# Substitutions in a minibinder against a DNA starvation/stationary phase protection protein

The target is the DNA starvation/stationary phase protection protein from an Anaerolineae bacterium.

Target sequence: MRPELGLTETQQEGVINALNTVLADQHVLYTKLRNYHWNIIGAEFFALHELFEKQYNAVKESADVVAERVRAHGGNAIGTLEEFLERTRLKEKPNDYPGAQQMVINLVKDHEAMVRNLRKDAERCGKEYDDAATEDLFIGLLQDHEEMAWMLRSFVEGQPIKGKK

Starting binder sequence: GRRRRRRRRREMLLEFLPIMLFYMIRQGWSPEEVAARLRELGRDLSPEELREFIRNVLREYDLSPEMRRFIEDIIRAL

Predicted starting complex, target first:
Amino acid sequence: MRPELGLTETQQEGVINALNTVLADQHVLYTKLRNYHWNIIGAEFFALHELFEKQYNAVKESADVVAERVRAHGGNAIGTLEEFLERTRLKEKPNDYPGAQQMVINLVKDHEAMVRNLRKDAERCGKEYDDAATEDLFIGLLQDHEEMAWMLRSFVEGQPIKGKK
Amino acid sequence: GRRRRRRRRREMLLEFLPIMLFYMIRQGWSPEEVAARLRELGRDLSPEELREFIRNVLREYDLSPEMRRFIEDIIRAL
Repeated sequence: MRPELGLTETQQEGVINALNTVLADQHVLYTKLRNYHWNIIGAEFFALHELFEKQYNAVKESADVVAERVRAHGGNAIGTLEEFLERTRLKEKPNDYPGAQQMVINLVKDHEAMVRNLRKDAERCGKEYDDAATEDLFIGLLQDHEEMAWMLRSFVEGQPIKGKK
Repeated sequence: GRRRRRRRRREMLLEFLPIMLFYMIRQGWSPEEVAARLRELGRDLSPEELREFIRNVLREYDLSPEMRRFIEDIIRAL
């Protein structure tokens, strides 16, 4: 039985598709963060080891929220690696084991991609699908990724003020 | 909503700051350099809020006397 949430069937299908696409992105990002968490080397980089773990736990928890919302709309949450890879807008680089600084740069780019994609997803959910609640969820998630990108950037040189030391 | 998002962002910041504090210390930054960076990272926290955050680190972590003194110097520089 389709939930009667005040959306048309087409709007509801669009929301479910947007949620599952975000869910795919979240699982790929989670996996990339865990990969770097396992493979970062050097005692001086223990802070990044801990930060990667905090971030993949945050992404894991938000993925549960997204999947539960798919279910609330009467959809099936995707849940296989094949489905995640088919839908994700993030890119992976197999057999790549970069140093700590490059790990940070790669993850910043991934968080920024999440922000750009979630902004577009939120707009579509609000305007095209008339789902303010999902729009609000995606705005909250994009702000989380803005924060996580900022935290990672704090480990690399190049902030204008700091770079003049 | 907006209230939940603000609380979540503050929680993320408060989890991040100890990580960054110890990183900067291990990288050999002076107390003054650490304090300046904490003011930048502290996003909307007042100097007194930052001092209280650092005092909590002194209470919650089992620190050597040298590390405690170093962190106290950071507080003085904030």

All structures and binding effects described here were computed, not measured.

## Round 1: L13Y and F16I

In the binder's first helix, L13 lay against target W150, and F16 against target L51, W150 and M151. The double mutant was classified as strongly affinity-reducing in the prediction. It had no reliable binding pose, so the starting design remained the reference. Both substitutions reshaped side chains on one hydrophobic patch, and either could have spoiled the fit.

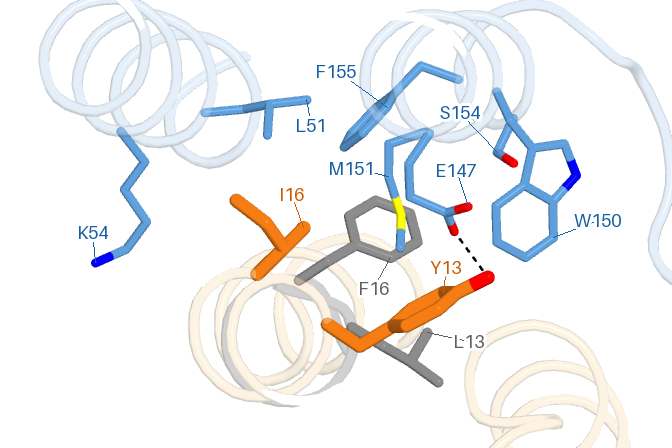
L13Y and F16I near target L51, W150 and M151, with old side chains in gray, new ones in orange and target residues in blue. Throughout, dashed lines are the polar contacts of just the one model drawn; the description keeps to bonds found in a majority of the models.

## Round 2: R26D and R43A

Binder R26, in the first helix, grazed target A43, E44 and F46, while loop residue R43 formed a salt bridge with target E147 and leaned on W150. With both replaced, predicted binding stayed put, and the reference was kept. Neither new residue held a contact. Binder R37 lost a hydrogen bond to the target backbone and G28 gained one. Both arginines seemed dispensable, though compensation was possible.

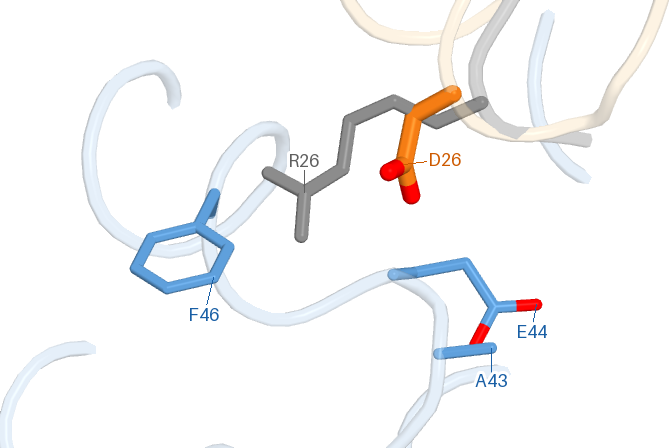
R26D beside target A43, E44 and F46.

## Round 3: R51K

Binder R51 sat in the third helix without a lasting target contact. R51K, placed in the reference, left predicted binding where it was and was not retained. Lysine made no contact either, as one would expect of a charge-preserving swap away from the interface.

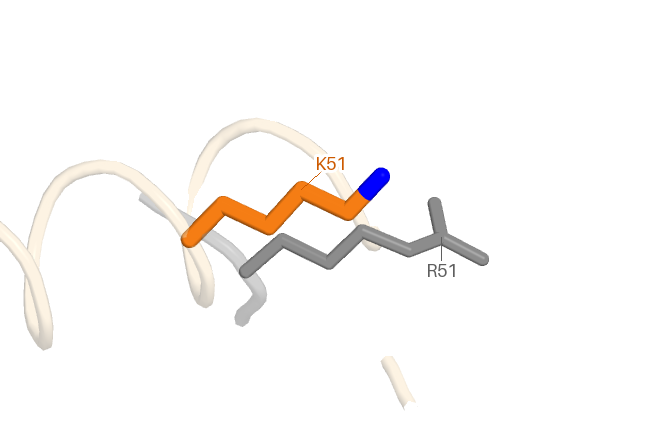
R51K, with no target residue close enough to be drawn.

## Round 4: L13I and I19L

Binder L13 rested on target W150, and I19, further along the same helix, on target A47 and E50. Predicted binding by this variant trailed that of the reference, and it was dropped. I13 only brushed target E147, W150 and M151, while L19 lay against E50, L51 and K54. Binder R43 also left W150. Thinner coverage of that tryptophan was a plausible cause, but the two substitutions were not separated.

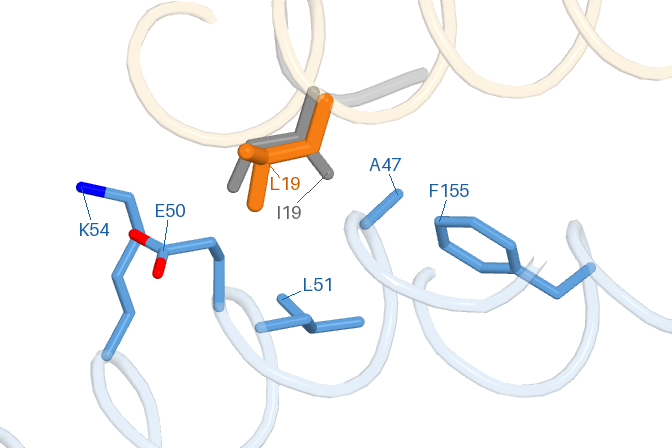
I19L among target A47, E50, L51, K54 and F155.

## Round 5: L13Q and R26P

Binder L13 contacted target W150, and R26 lay lightly against target A43, E44 and F46. What this pair did to predicted binding was reduce it, so neither was kept. Q13 hydrogen-bonded to target E147 instead of covering W150, binder F16 also lost W150, and P26 held no contact. A new salt bridge from binder E15 to target K54 did not make up the difference. Lost hydrophobic packing, a proline straining the helix, or both could have been responsible.

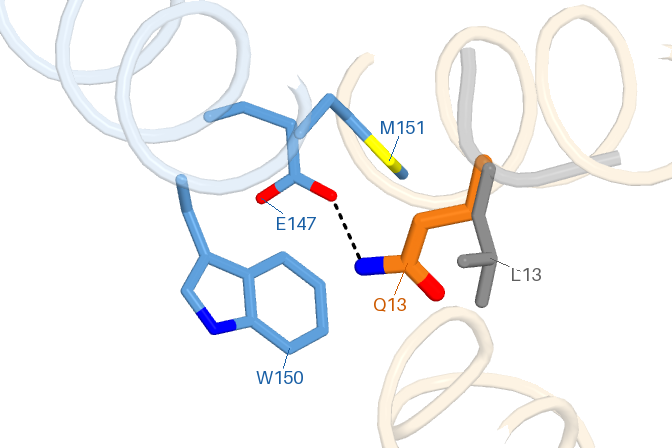
L13Q near target E147, W150 and M151.

## Round 6: L41F

L41, in the binder's second helix, also met target W150. If L41F were made, the prediction said, binding would be severely compromised, and it was discarded. No dependable pose emerged. Phenylalanine preserves the hydrophobic character, so the likelier problem was a larger, rigid ring in a space suited to leucine.

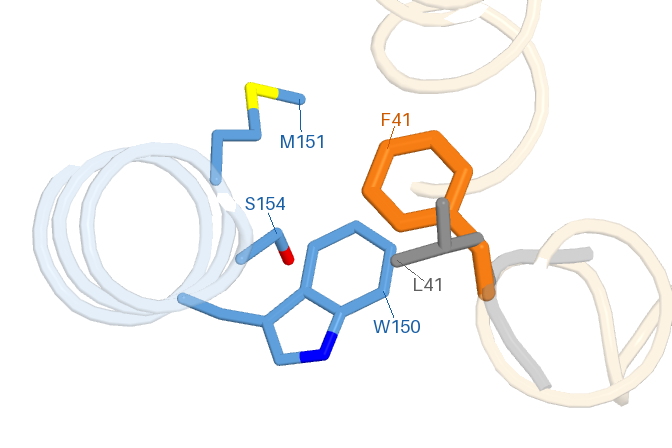
L41F laid onto the earlier design's pose, near target W150, M151 and S154.

## Round 7: R43V

Binder loop residue R43 paired with target E147 and lay against W150. The valine mutant fell in the strongly affinity-reducing class by prediction and was rejected. The complex could not be modelled with confidence. Losing arginine was an insufficient explanation, since alanine had been tolerated here alongside R26D. Perhaps the loop could not accommodate a β-branched residue.

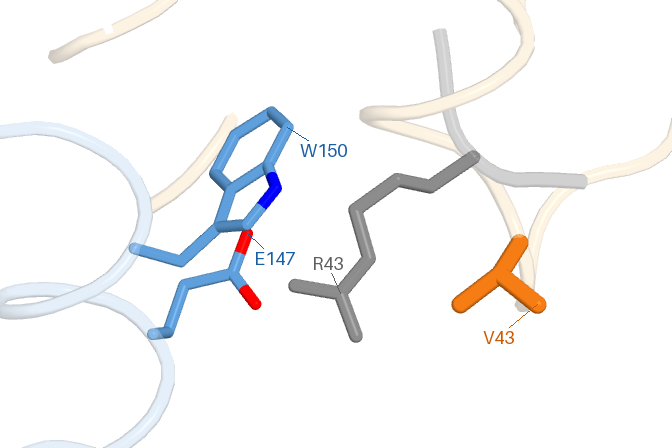
R43V beside target E147 and W150.

## Round 8: R5P and I19M

In the first helix, binder R5 formed a salt bridge with target D136, hydrogen-bonded to Q143 and lay over G140. Binder I19 contacted target A47 and E50. With both substitutions, predicted binding went down sharply, and the reference stood. The pose shifted, P5 held none of the arginine's contacts, M19 lay against target L51 and K54, and binder R43 left W150. Proline may have removed an anchor and disturbed the helix, but methionine's share was unknown.

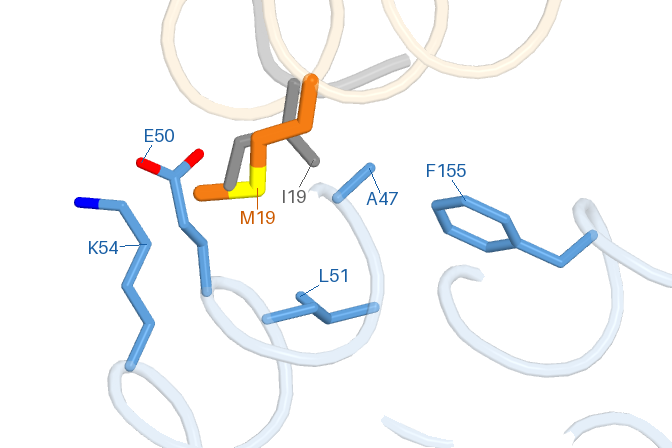
I19M among target A47, E50, L51, K54 and F155.

## Round 9: F16L

Binder F16 spanned target L51, W150 and M151. F16L, placed alone in the reference, shifted predicted binding very unfavorably and was not kept. The variant had no credible pose. Leucine is hydrophobic too, so the patch probably needed the reach and flat face of the aromatic ring. By analogy, F16I might have been enough to cause the loss in round 1.

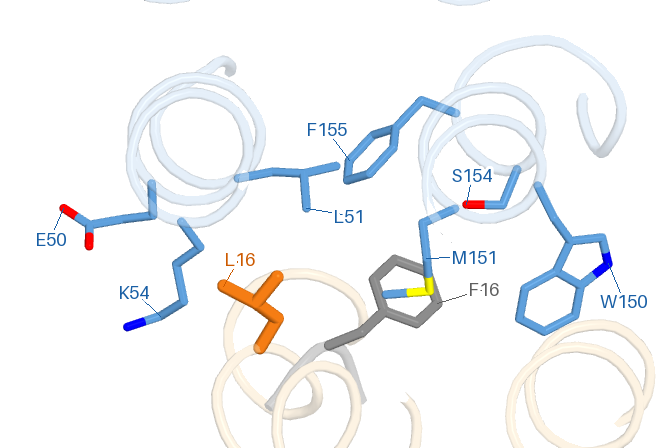
F16L facing target L51, W150, M151 and F155.

## Round 10: Q27L and D44R

Binder Q27, at the end of the first helix, just reached target E44, and binder loop residue D44 had no persistent contact. Predicted binding by the double variant surpassed that of the reference, and it became the new reference. R44 formed a salt bridge with target E147, whereas L27 made no stable contact. Elsewhere, binder R9 gained a hydrogen bond to target Q143, and W29 met target I161. Turning a negative charge positive near a glutamate was an attractive explanation, but a contribution from L27 could not be excluded.

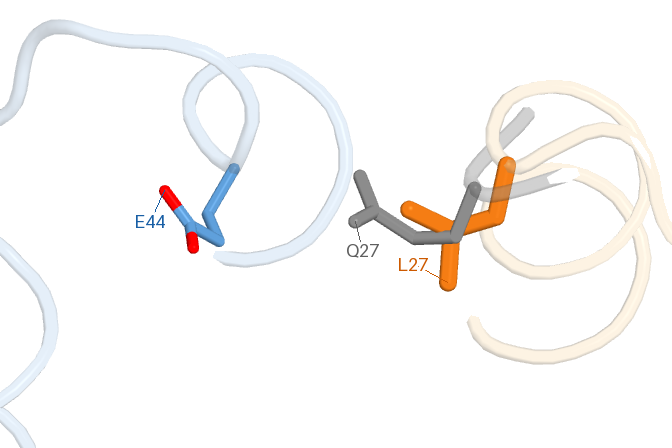
Q27L near target E44.

## Round 11: E33D

E33, in the binder's second helix, made glancing contact with target I161. What E33D did to predicted binding was essentially nothing, and it was not carried forward. The shorter aspartate lost that contact, and binder R5 lost its hydrogen bond to target Q143. Neither interaction appeared to matter much.

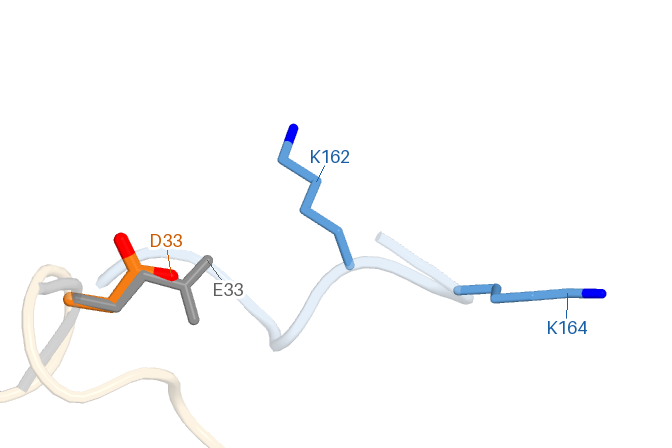
E33D near target K162 and K164.

## Round 12: G28T and W29S

In the loop after the first helix, the backbone of binder G28 hydrogen-bonded to target K164, and W29 rested against target P160 and I161. If this pair were introduced, binding would be badly compromised according to the prediction, so the reference was unchanged. Neither new residue kept hold of the target's C-terminal tail. Glycine may have allowed a turn that threonine resists, and serine offers little of tryptophan's packing surface, but the effects were not isolated.

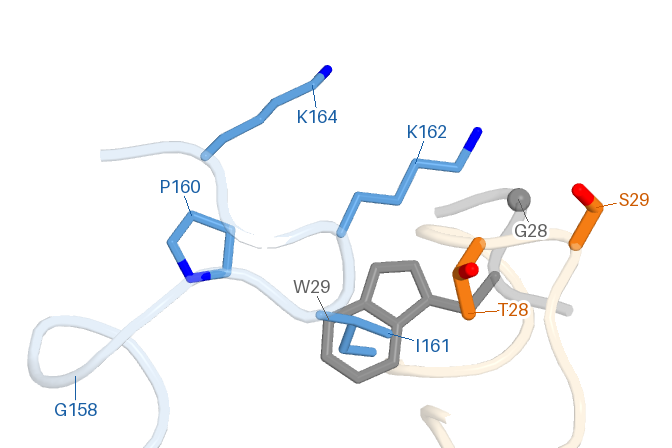
G28T and W29S near target P160, I161, K162 and K164.

## Round 13: Y23R

Binder Y23, in the first helix, contacted target A47 and F155. The Y23R mutant was classed as affinity-enhancing by prediction and became the reference. Arginine kept both contacts and added packing and a salt bridge with target E44, although binder W29 lost target I161. Its aliphatic stem apparently stood in for the ring while its charged tip reached the acid.

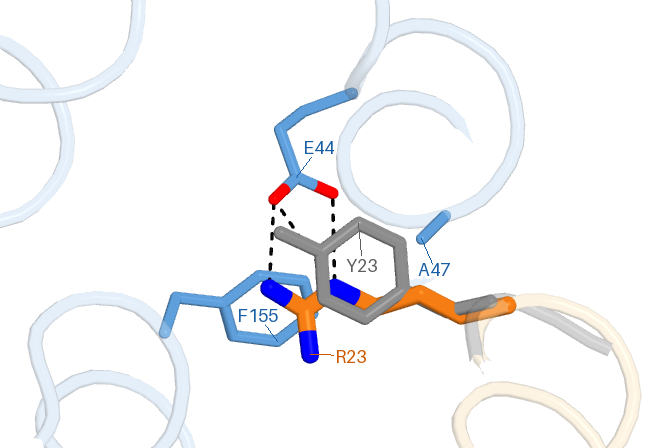
Y23R with target E44, A47 and F155.

## Round 14: P18R

Binder P18 lay within the first helix and had no regular target partner. With arginine there, predicted binding went up, and this variant became the reference. R18 formed a salt bridge with target E50, despite the like charge of target K54 nearby. Binder R2 and R9 also gained salt bridges, to target D136 and D144 respectively. The gain could have come from the new charge pair, from a more regular helix without proline, or from both.

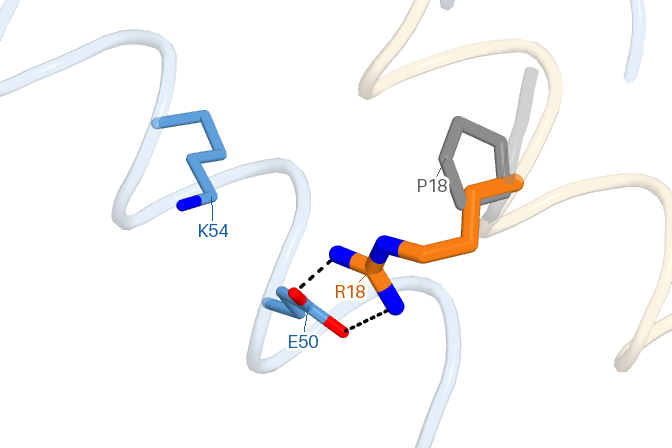
P18R near target E50 and K54.

## Round 15: E33Q

By now, binder E33 in the second helix had no sustained target contact. E33Q, placed in the reference, left predicted binding about where it was and was not adopted. Glutamine hydrogen-bonded to the backbone of target K162 and touched G163, while binder R26 lost target F46. New contacts with a probably flexible tail seemed to be worth little.

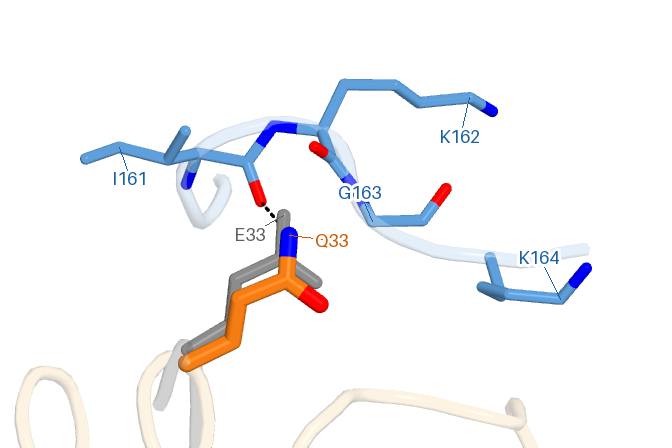
E33Q near target I161, K162, G163 and K164.

## Round 16: R44K

Binder loop residue R44 formed a salt bridge with target E147. Predicted binding by the R44K variant resembled that of the reference, and arginine stayed. Lysine only grazed E147, so the bridge itself appeared unnecessary. The round 10 gain may instead have reflected general positive charge, removal of the aspartate, or Q27L.

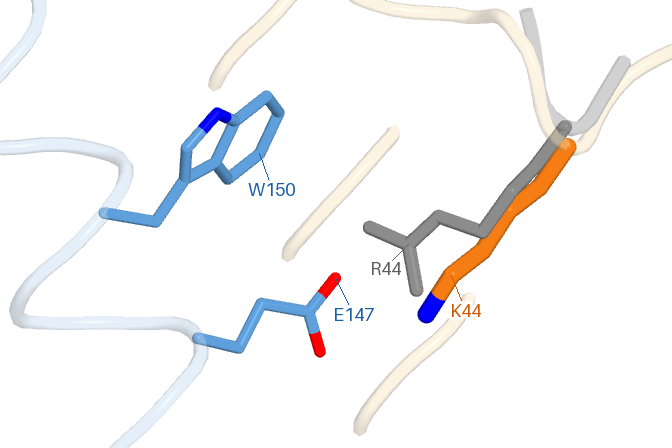
R44K beside target E147 and W150.

## The resulting design

The best design was the round 14 variant, carrying P18R, Y23R, Q27L and D44R. Its predicted binding was far better than the starting design's, and its interface was modelled with confidence.

Final binder sequence: GRRRRRRRRREMLLEFLRIMLFRMIRLGWSPEEVAARLRELGRRLSPEELREFIRNVLREYDLSPEMRRFIEDIIRAL

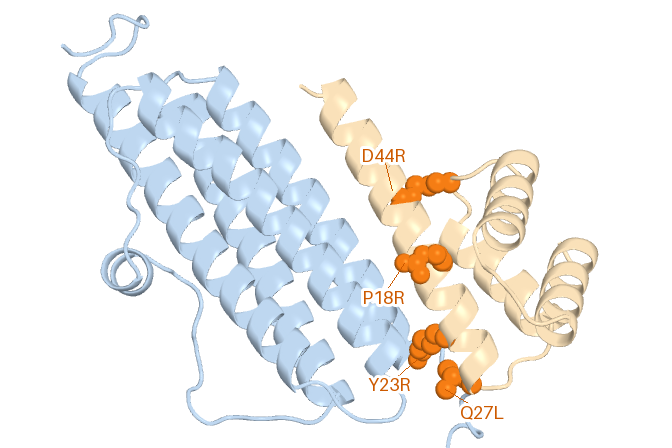
The final complex, with the target in pale blue, the binder in pale orange and side chains that differ from the start as orange spheres.

## What the target wants from a binder

The predictions favor a closely fitted hydrophobic center on target W150, M151 and F155, supplied by binder M12, L13, F16, M20 and L41, with I19 against target A47, E50 and L51. The clearest preferences were phenylalanine over leucine at 16 and leucine over phenylalanine at 41. L13 and I19 also look worth keeping, although they were only changed in pairs.

Around that center, the predictions favor long, positively charged side chains facing the target's acids. Binder R2 and R5 met target D136, R9 met D144, R18 met E50, R23 met E44, and R44 met E147. Only the arginines at 18 and 23 were shown individually to improve predicted binding, and lysine served about as well at 44.

The predictions argue against resizing the central hydrophobic residues, placing valine at binder position 43, or replacing G28 and W29 together. Both variants that put proline into the first helix also fared worse, though each carried a second substitution. Conservative changes at binder positions 33 and 51 offered no predicted benefit.